Scientist: The target is a GINS family DNA replication protein from a Candidatus Aenigmatarchaeota archaeon, possibly just one domain of it: MLTFEMIRKFAHEEKTSSKLVELPKDFFKEVKDYLERKSQVERSKEDLWELESARMVLNDLLEMREKKILIAAFYYVKSGVKPENLIGAEKEFFKKVVESIKELREKRKEEMSDEKKNLTTVAFLESLPAFVGTDMKTYGPFNKGDIATLPEDVAELLLKKGVVRVVNG

The starting design is a 67-residue minibinder: SDDDDDDEEEEFNDWMLRMLEERFGVSEKVLEKLKRNPKALRSLFQVLMGKTEEELREMFREEKRKQ

This is the structural model for those sequences.
Amino acid sequence: MLTFEMIRKFAHEEKTSSKLVELPKDFFKEVKDYLERKSQVERSKEDLWELESARMVLNDLLEMREKKILIAAFYYVKSGVKPENLIGAEKEFFKKVVESIKELREKRKEEMSDEKKNLTTVAFLESLPAFVGTDMKTYGPFNKGDIATLPEDVAELLLKKGVVRVVNG
Amino acid sequence: SDDDDDDEEEEFNDWMLRMLEERFGVSEKVLEKLKRNPKALRSLFQVLMGKTEEELREMFREEKRKQ
Repeated sequence: MLTFEMIRKFAHEEKTSSKLVELPKDFFKEVKDYLERKSQVERSKEDLWELESARMVLNDLLEMREKKILIAAFYYVKSGVKPENLIGAEKEFFKKVVESIKELREKRKEEMSDEKKNLTTVAFLESLPAFVGTDMKTYGPFNKGDIATLPEDVAELLLKKGVVRVVNG
Repeated sequence: SDDDDDDEEEEFNDWMLRMLEERFGVSEKVLEKLKRNPKALRSLFQVLMGKTEEELREMFREEKRKQ
């Protein structure tokens, strides 16, 4: 059963560590149960002080963990080191942050590239549904006879499938 | 669990990249771009194969089962 003393201990450990500290598997459930117990008792000054203090300490604990998760995602992208001790919704948050960093890095590479956009104009020999190119742009849908200017690498794939032909003009 | 889903998704992406190389002769440069852009990889592969994502995942599961 989670106590105020345990909450303070977890927050202190989190504050003094550079890494995510191990919390009980059911920590968020235990926090919920703790807050319910404290909100349901007859309220002395001590009980009210404890409840308010617990909310402040928990907020500090969770904010410290959020910062560490952001940093852990950075180092995971950089060097492949997985963080330990993620719990509950923190796992999905970590994955989303990692994805966001990767997307930013790819976008910046494109913006800094000296490589000219090599475009190829093609005519469609058959209909194709819409698709996403290597530049993350949506192309299509296309009908037979349509003419479009596509990135060279996309055009090469469609040429190899035989669904387009190159057009000079 | 969620960790298992990540591994299977990576395996599916790797399968699509292998198919692009073997069946379509896609250059290493293009494969690297598609590896970094999974949404584009899945979208282009669906168009190139003329199949839905579910059909492609079934093909992947079938090939994985034979191994």

Where do they meet?

Colleague: Binder helix 3 lies against target Phe131, Val132 and Leu157, helix 2 meets Thr134 and Asp153, and helix 1 reaches Lys95 and Lys161. All structures and binding changes here are computed, not measured. Each mutant is compared with the template, the best design so far.

Scientist: What do Asp3→Tyr and Ser43→Phe do to the binder?

Colleague: The pair is predicted to be damaging, and the mutant has no reliable pose. Asp3 in helix 1 has no lasting target contact, but Ser43 in helix 3 rests on target Phe131 and Val132 and hydrogen-bonds to the Val132 backbone. Phenylalanine cannot make that side-chain bond and may be too bulky, though neither mutation is tested alone.

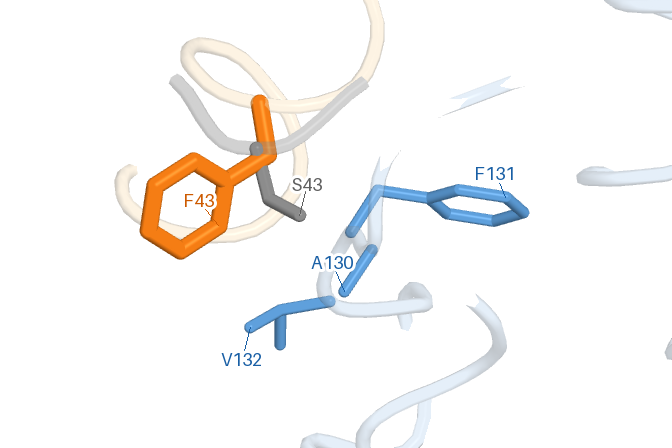
Ser43→Phe beside target Phe131 and Val132, with the old side chain gray, the new one orange and target residues blue. Throughout, dashed lines are the polar contacts of just the one model drawn; the text counts only contacts that most of the models share.

Scientist: And Asp2→Ser with Phe24→Leu, both in helix 1?

Colleague: That gives a large predicted gain and becomes the template. Ser2 gives up only a faint touch on target Lys95. Where Phe24 lies against target Lys161, Leu24 contacts Lys160 as well. Lysine has a greasy stem beneath its charged tip, and a flexible leucine may fit those stems better than a flat ring.

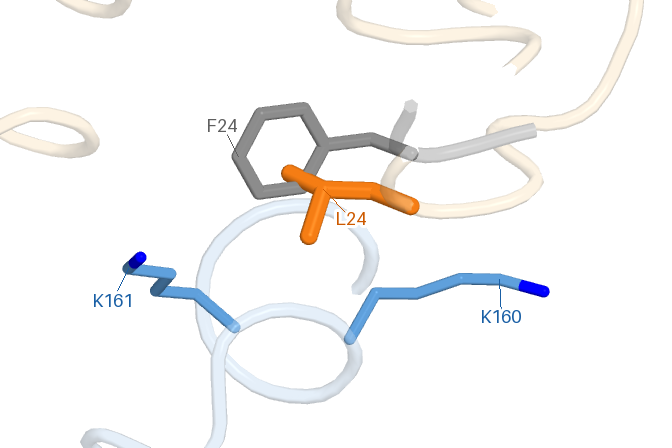
Phe24→Leu beside target Lys160 and Lys161.

Scientist: What about Leu24→Phe together with Val26→Ile?

Colleague: The mutant comes out behind in the prediction. Ile26, in the loop after helix 1, keeps valine's contact with target Leu157 and adds Lys160. Phe24, however, no longer rests on Lys160, and the extra reach at 26 apparently does not compensate.

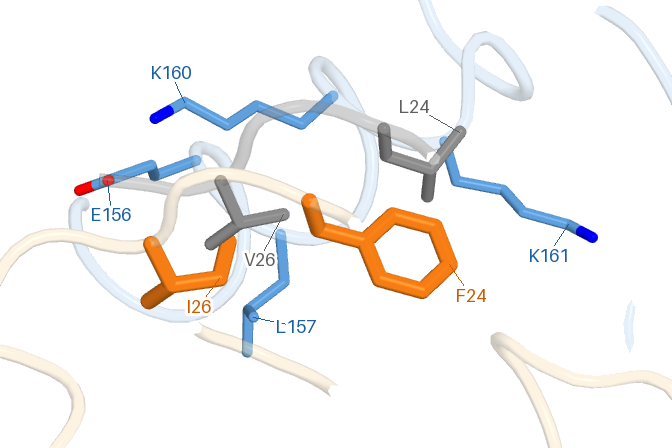
Val26→Ile and Leu24→Phe near target Leu157, Lys160 and Lys161.

Scientist: And Leu24→Phe alone?

Colleague: It is strongly disfavored by the calculation. Phe24 keeps target Lys161 but trades packing on Lys160 for a backbone hydrogen bond. Nearby, binder Ser27 loses its hydrogen bonds to target Glu156, and binder Val30 leaves Leu157, so the ring seems to unsettle its neighbors. This points to Leu24 as the source of the earlier gain.

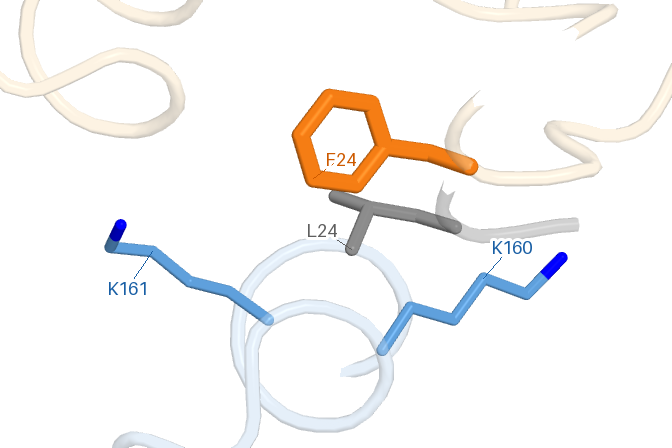
Leu24→Phe beside target Lys160 and Lys161.

Scientist: Suppose Leu24→Phe comes with Ser43→Leu.

Colleague: That is a much poorer predicted binder, with no trustworthy placement. Leucine at 43 cannot supply serine's hydrogen bond to target Val132, but Phe24 is already costly alone, so the share due to Leu43 is unclear.

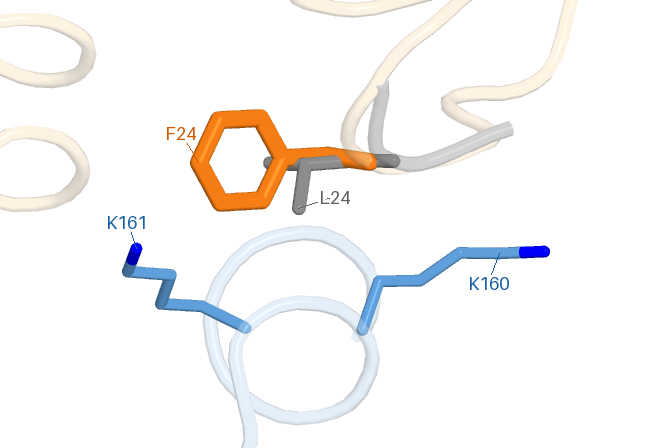
Leu24→Phe near target Lys160 and Lys161, with the mutant laid onto the earlier design's pose.

Scientist: How does Asn37→Gln fare, in the loop before helix 3?

Colleague: It is predicted to be tolerated, with no real change, so the template stays. Asn37 only grazes target Glu106, Thr134 and Met136. The longer glutamine settles against them and hydrogen-bonds to the Thr134 backbone. Binder Lys33 and Ala40 lose contacts, however, which may cancel the benefit.

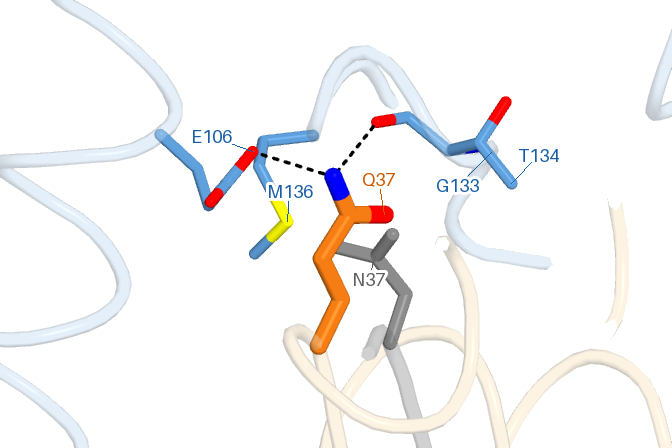
Asn37→Gln among target Glu106, Thr134 and Met136.

Scientist: What happens with Leu24→Ile and Leu34→Ala?

Colleague: There is a large predicted loss, and the binder finds no dependable pose. Isoleucine branches closer to the backbone and may fit target Lys160 and Lys161 poorly. Alanine removes most of the helix 2 side chain that covers target Thr134 and Leu157. Either could be responsible.

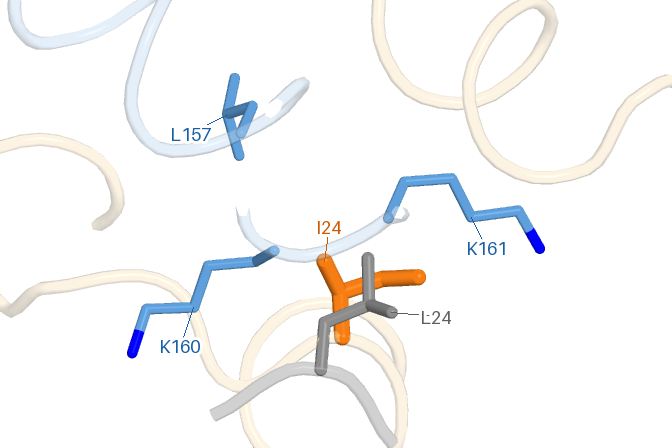
Leu24→Ile near target Leu157, Lys160 and Lys161, with the mutant laid onto the earlier design's pose.

Scientist: And the loop mutations Val26→Ala and Asn37→Leu?

Colleague: They are predicted to be advantageous, and both enter the template. Ala26 only brushes target Leu157, where valine packs. Leu37 turns asparagine's light touches into packing on target Glu106, Thr134 and Met136, and adds Glu103. Binder Arg42 also gains a salt bridge to target Glu99. Leucine plausibly suits the nonpolar parts of those side chains, but the mutations share the credit.

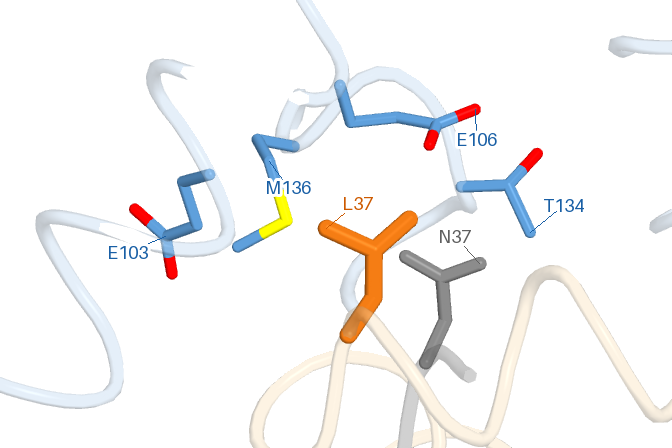
Asn37→Leu among target Glu103, Glu106, Thr134 and Met136.

Scientist: What of Leu34→Ile with Leu37→Met?

Colleague: The calculation disfavors them. Residue 34 touches target Thr134 either way, while Met37 keeps leucine's other partners but loses Glu103. That lost contact could matter, as could isoleucine's weaker preference for a helix.

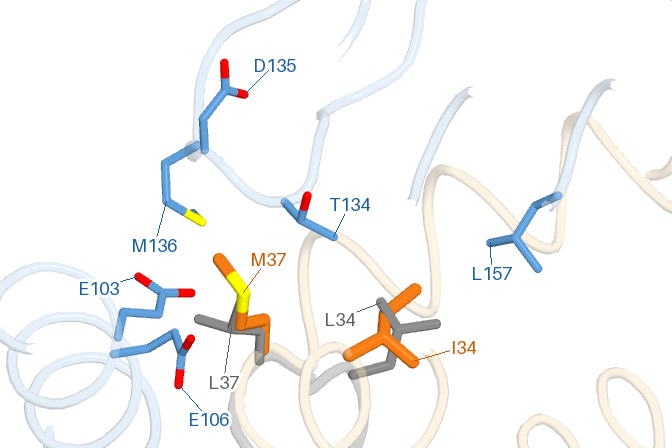
Leu37→Met and Leu34→Ile near target Glu103, Glu106, Thr134 and Met136.

Scientist: Does Ser2→Asp matter?

Colleague: It comes out level in the prediction, and Ser2 stays. Serine has no persistent target partner here, and aspartate merely skims target Lys91. This fits Leu24 having supplied the gain when the two arrived together.

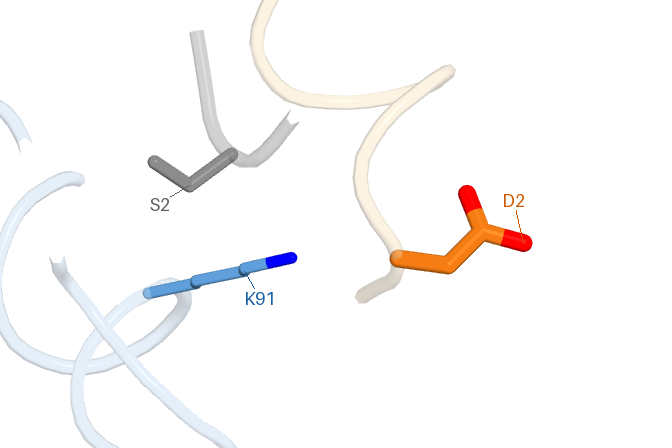
Ser2→Asp near target Lys91, with the old binder laid onto the new pose.

Scientist: How about Ser2→Arg and Ala40→Tyr?

Colleague: The mutant falls far behind in the prediction. Arg2 finds no steady partner. Ala40, in helix 3, sits lightly over target Val132, Gly133, Thr134 and Met136. Tyrosine packs on Val132 and Met136 and hydrogen-bonds to target Glu103, but binder Leu37 loses Thr134 and binder Glu10 loses its hydrogen bond to target Tyr76. The ring may wedge the surfaces apart, although its effect is not isolated.

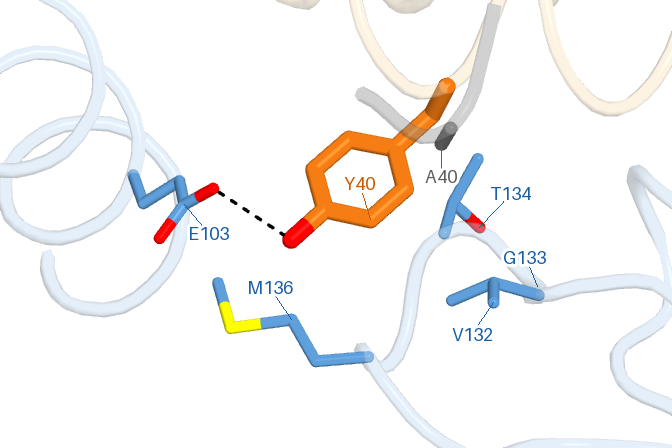
Ala40→Tyr near target Glu103, Val132 and Met136.

Scientist: And Glu10→Tyr with Leu48→Arg?

Colleague: They are predicted to be very damaging, leaving the pose uncertain. The first replaces helix 1's hydrogen-bond partner for target Tyr76. The second puts a positive charge where Leu48, in helix 3, lies against target Leu157, Leu158 and Lys161. A greasy patch beside a lysine seems a poor home for arginine, but both mutations may contribute.

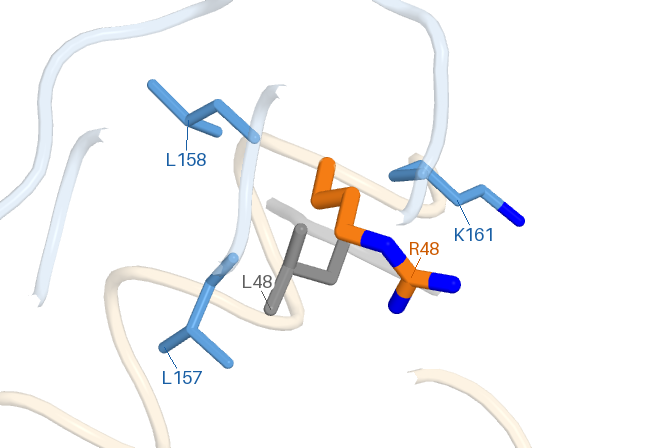
Leu48→Arg near target Leu157, Leu158 and Lys161, with the mutant laid onto the earlier design's pose.

Scientist: What does Asp6→Ile do in helix 1?

Colleague: It makes a better predicted binder and joins the template. In the preceding template Asp6 hardly reaches target Leu86, whereas isoleucine nestles against target Tyr76, Lys82, Pro83 and Phe94. Those rings and the lysine stem likely suit a hydrocarbon better than a carboxylate. Binder Ser2 also gains hydrogen bonds to the backbone of target Asn85 and Leu86.

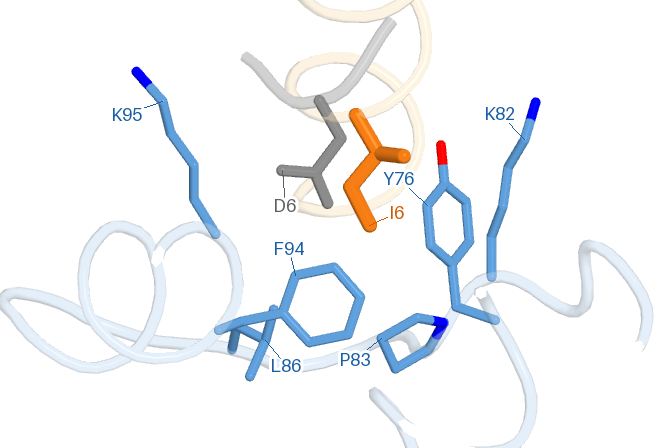
Asp6→Ile among target Tyr76, Lys82, Pro83 and Phe94.

Scientist: What about Leu48→Phe?

Colleague: That is a predicted loss. Phe48 keeps the packing and backbone hydrogen bond with target Lys161 but loses Leu157, and binder Val47 slips off target Pro129. The ring seems unable to settle where leucine does.

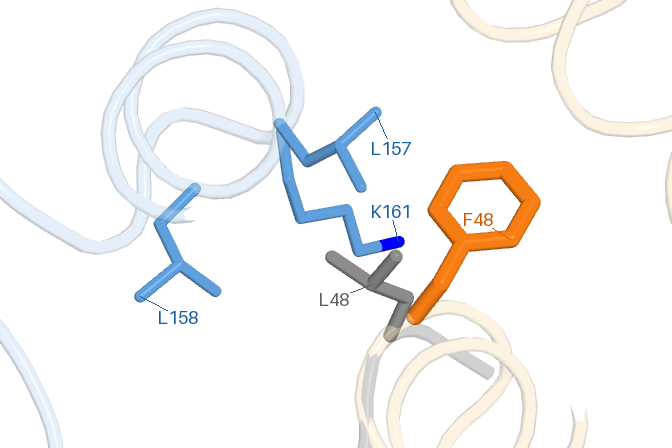
Leu48→Phe beside target Leu157, Leu158 and Lys161.

Scientist: And Val47→Met with Leu48→Asp?

Colleague: This mutant is a poorer predicted binder. Met47 retains valine's contacts with target Leu128, Pro129 and Phe131 and extends to Leu158 and Lys161. Asp48 forms a salt bridge with Lys161 but abandons Leu157. An exposed ion pair may not repay that lost nonpolar contact, though Met47 could also play a part.

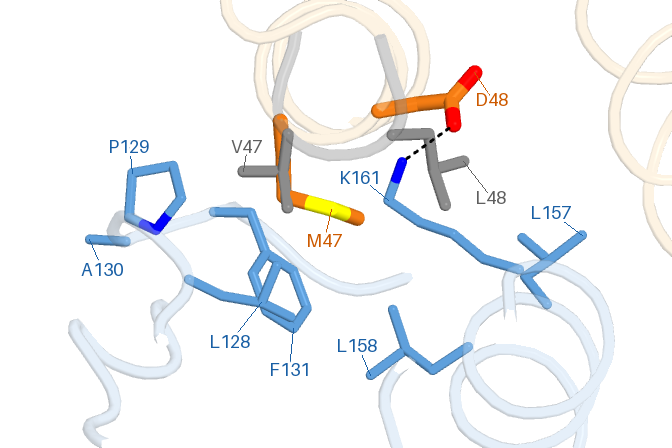
Val47→Met and Leu48→Asp near target Leu128, Phe131, Leu157 and Lys161.

Scientist: What does Val47→Ile do by itself?

Colleague: It is predicted to be tolerated, neither ahead nor behind, so Val47 stays. Isoleucine meets the same target residues, Leu128, Pro129 and Phe131. The patch appears to accept an extra carbon without rewarding it.

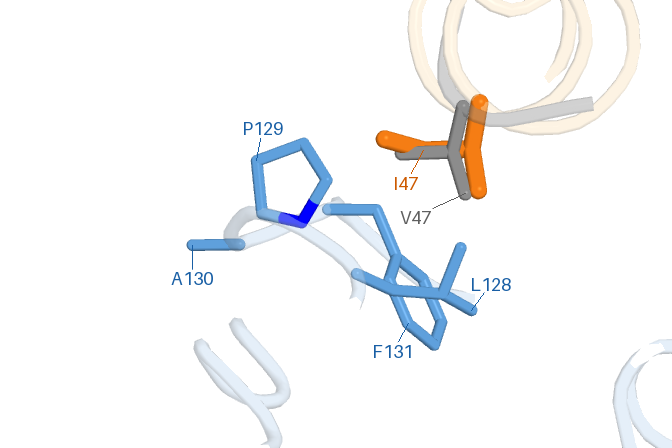
Val47→Ile beside target Leu128, Pro129 and Phe131.

Scientist: How do Lys39→Val and Leu44→Arg fare in helix 3?

Colleague: The calculation strongly disfavors them. Residue 39 switches from target Met136 to Glu99. Leu44 lies on target Phe131 and Val154, while arginine contacts Phe131 and Leu157 and hydrogen-bonds to the Val154 backbone. Placing a charge in such nonpolar surroundings is probably costly, but Val39 cannot be cleared.

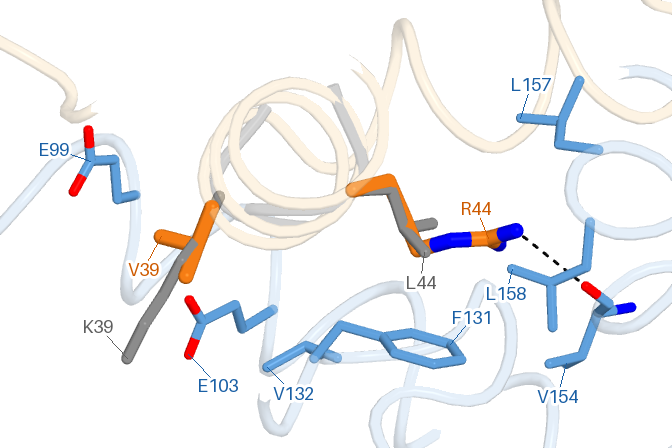
Leu44→Arg and Lys39→Val near target Glu99, Phe131, Val154 and Leu157.

Scientist: And Leu37→Tyr?

Colleague: It comes out behind in the prediction. Tyrosine keeps target Glu106, touches Met136 and hydrogen-bonds to Glu110, but gives up Glu103 and Thr134. Farther away, binder Ser2 loses hydrogen bonds and Ile6 loses target Lys82, suggesting that the ring shifts how the binder sits.

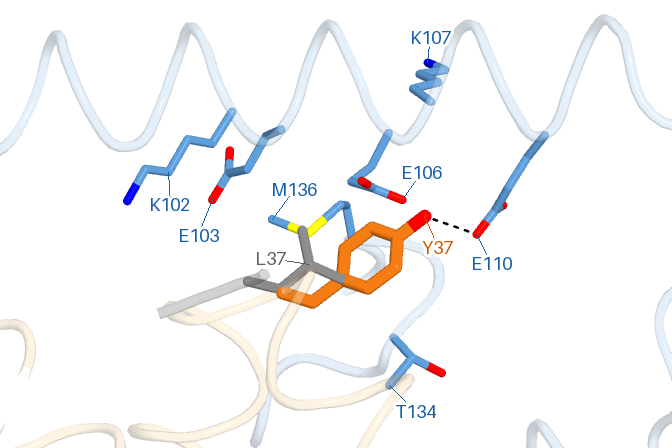
Leu37→Tyr near target Glu103, Glu106, Glu110 and Thr134.

Scientist: What about Leu24→Tyr with Leu44→Pro?

Colleague: The predicted loss is large. Tyr24 loses target Lys161 and scarcely meets Lys160, echoing phenylalanine's poor fit. Pro44 touches target Leu157 in place of Phe131 and Val154, and proline may also distort helix 3. Their separate costs are unknown.

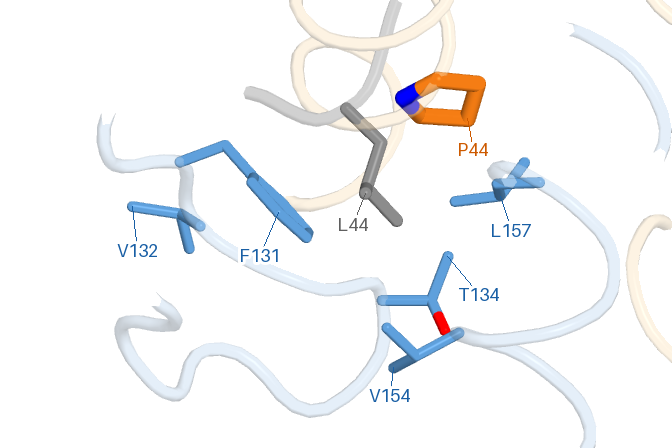
Leu44→Pro near target Phe131, Val154 and Leu157.

Scientist: Which design is best overall?

Colleague: The template carrying Asp2→Ser, Asp6→Ile, Phe24→Leu, Val26→Ala and Asn37→Leu. It is a far better predicted binder than the start, with a confidently modelled interface.

Its sequence is: SSDDDIDEEEEFNDWMLRMLEERLGASEKVLEKLKRLPKALRSLFQVLMGKTEEELREMFREEKRKQ

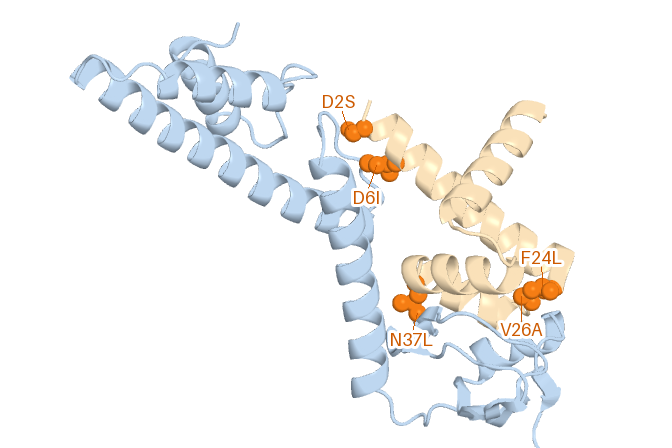
The final complex, with the target pale blue, the binder pale orange and side chains that differ from the start as orange spheres.

Scientist: So what does this target want from a binder?

Colleague: The predictions favor medium-sized aliphatic side chains on its nonpolar patches. The clearest cases are binder Ile6 against target Tyr76, Pro83 and Phe94, Leu24 against Lys160 and Lys161, Leu37 against Glu103, Glu106 and Thr134, and Leu48 against Leu157. Valine or isoleucine serves at 47, over target Leu128, Pro129 and Phe131.

On evidence from paired mutations only, they also favor keeping binder Leu34 and Leu44, a small residue at 40, and the hydrogen bonds from Ser43 to target Val132 and from Glu10 to target Tyr76. They disfavor aromatic rings at binder positions 24, 37 and 48, and probably charges at 44 and 48 or proline within helix 3. A new hydrogen bond or salt bridge does not appear to make up for lost packing.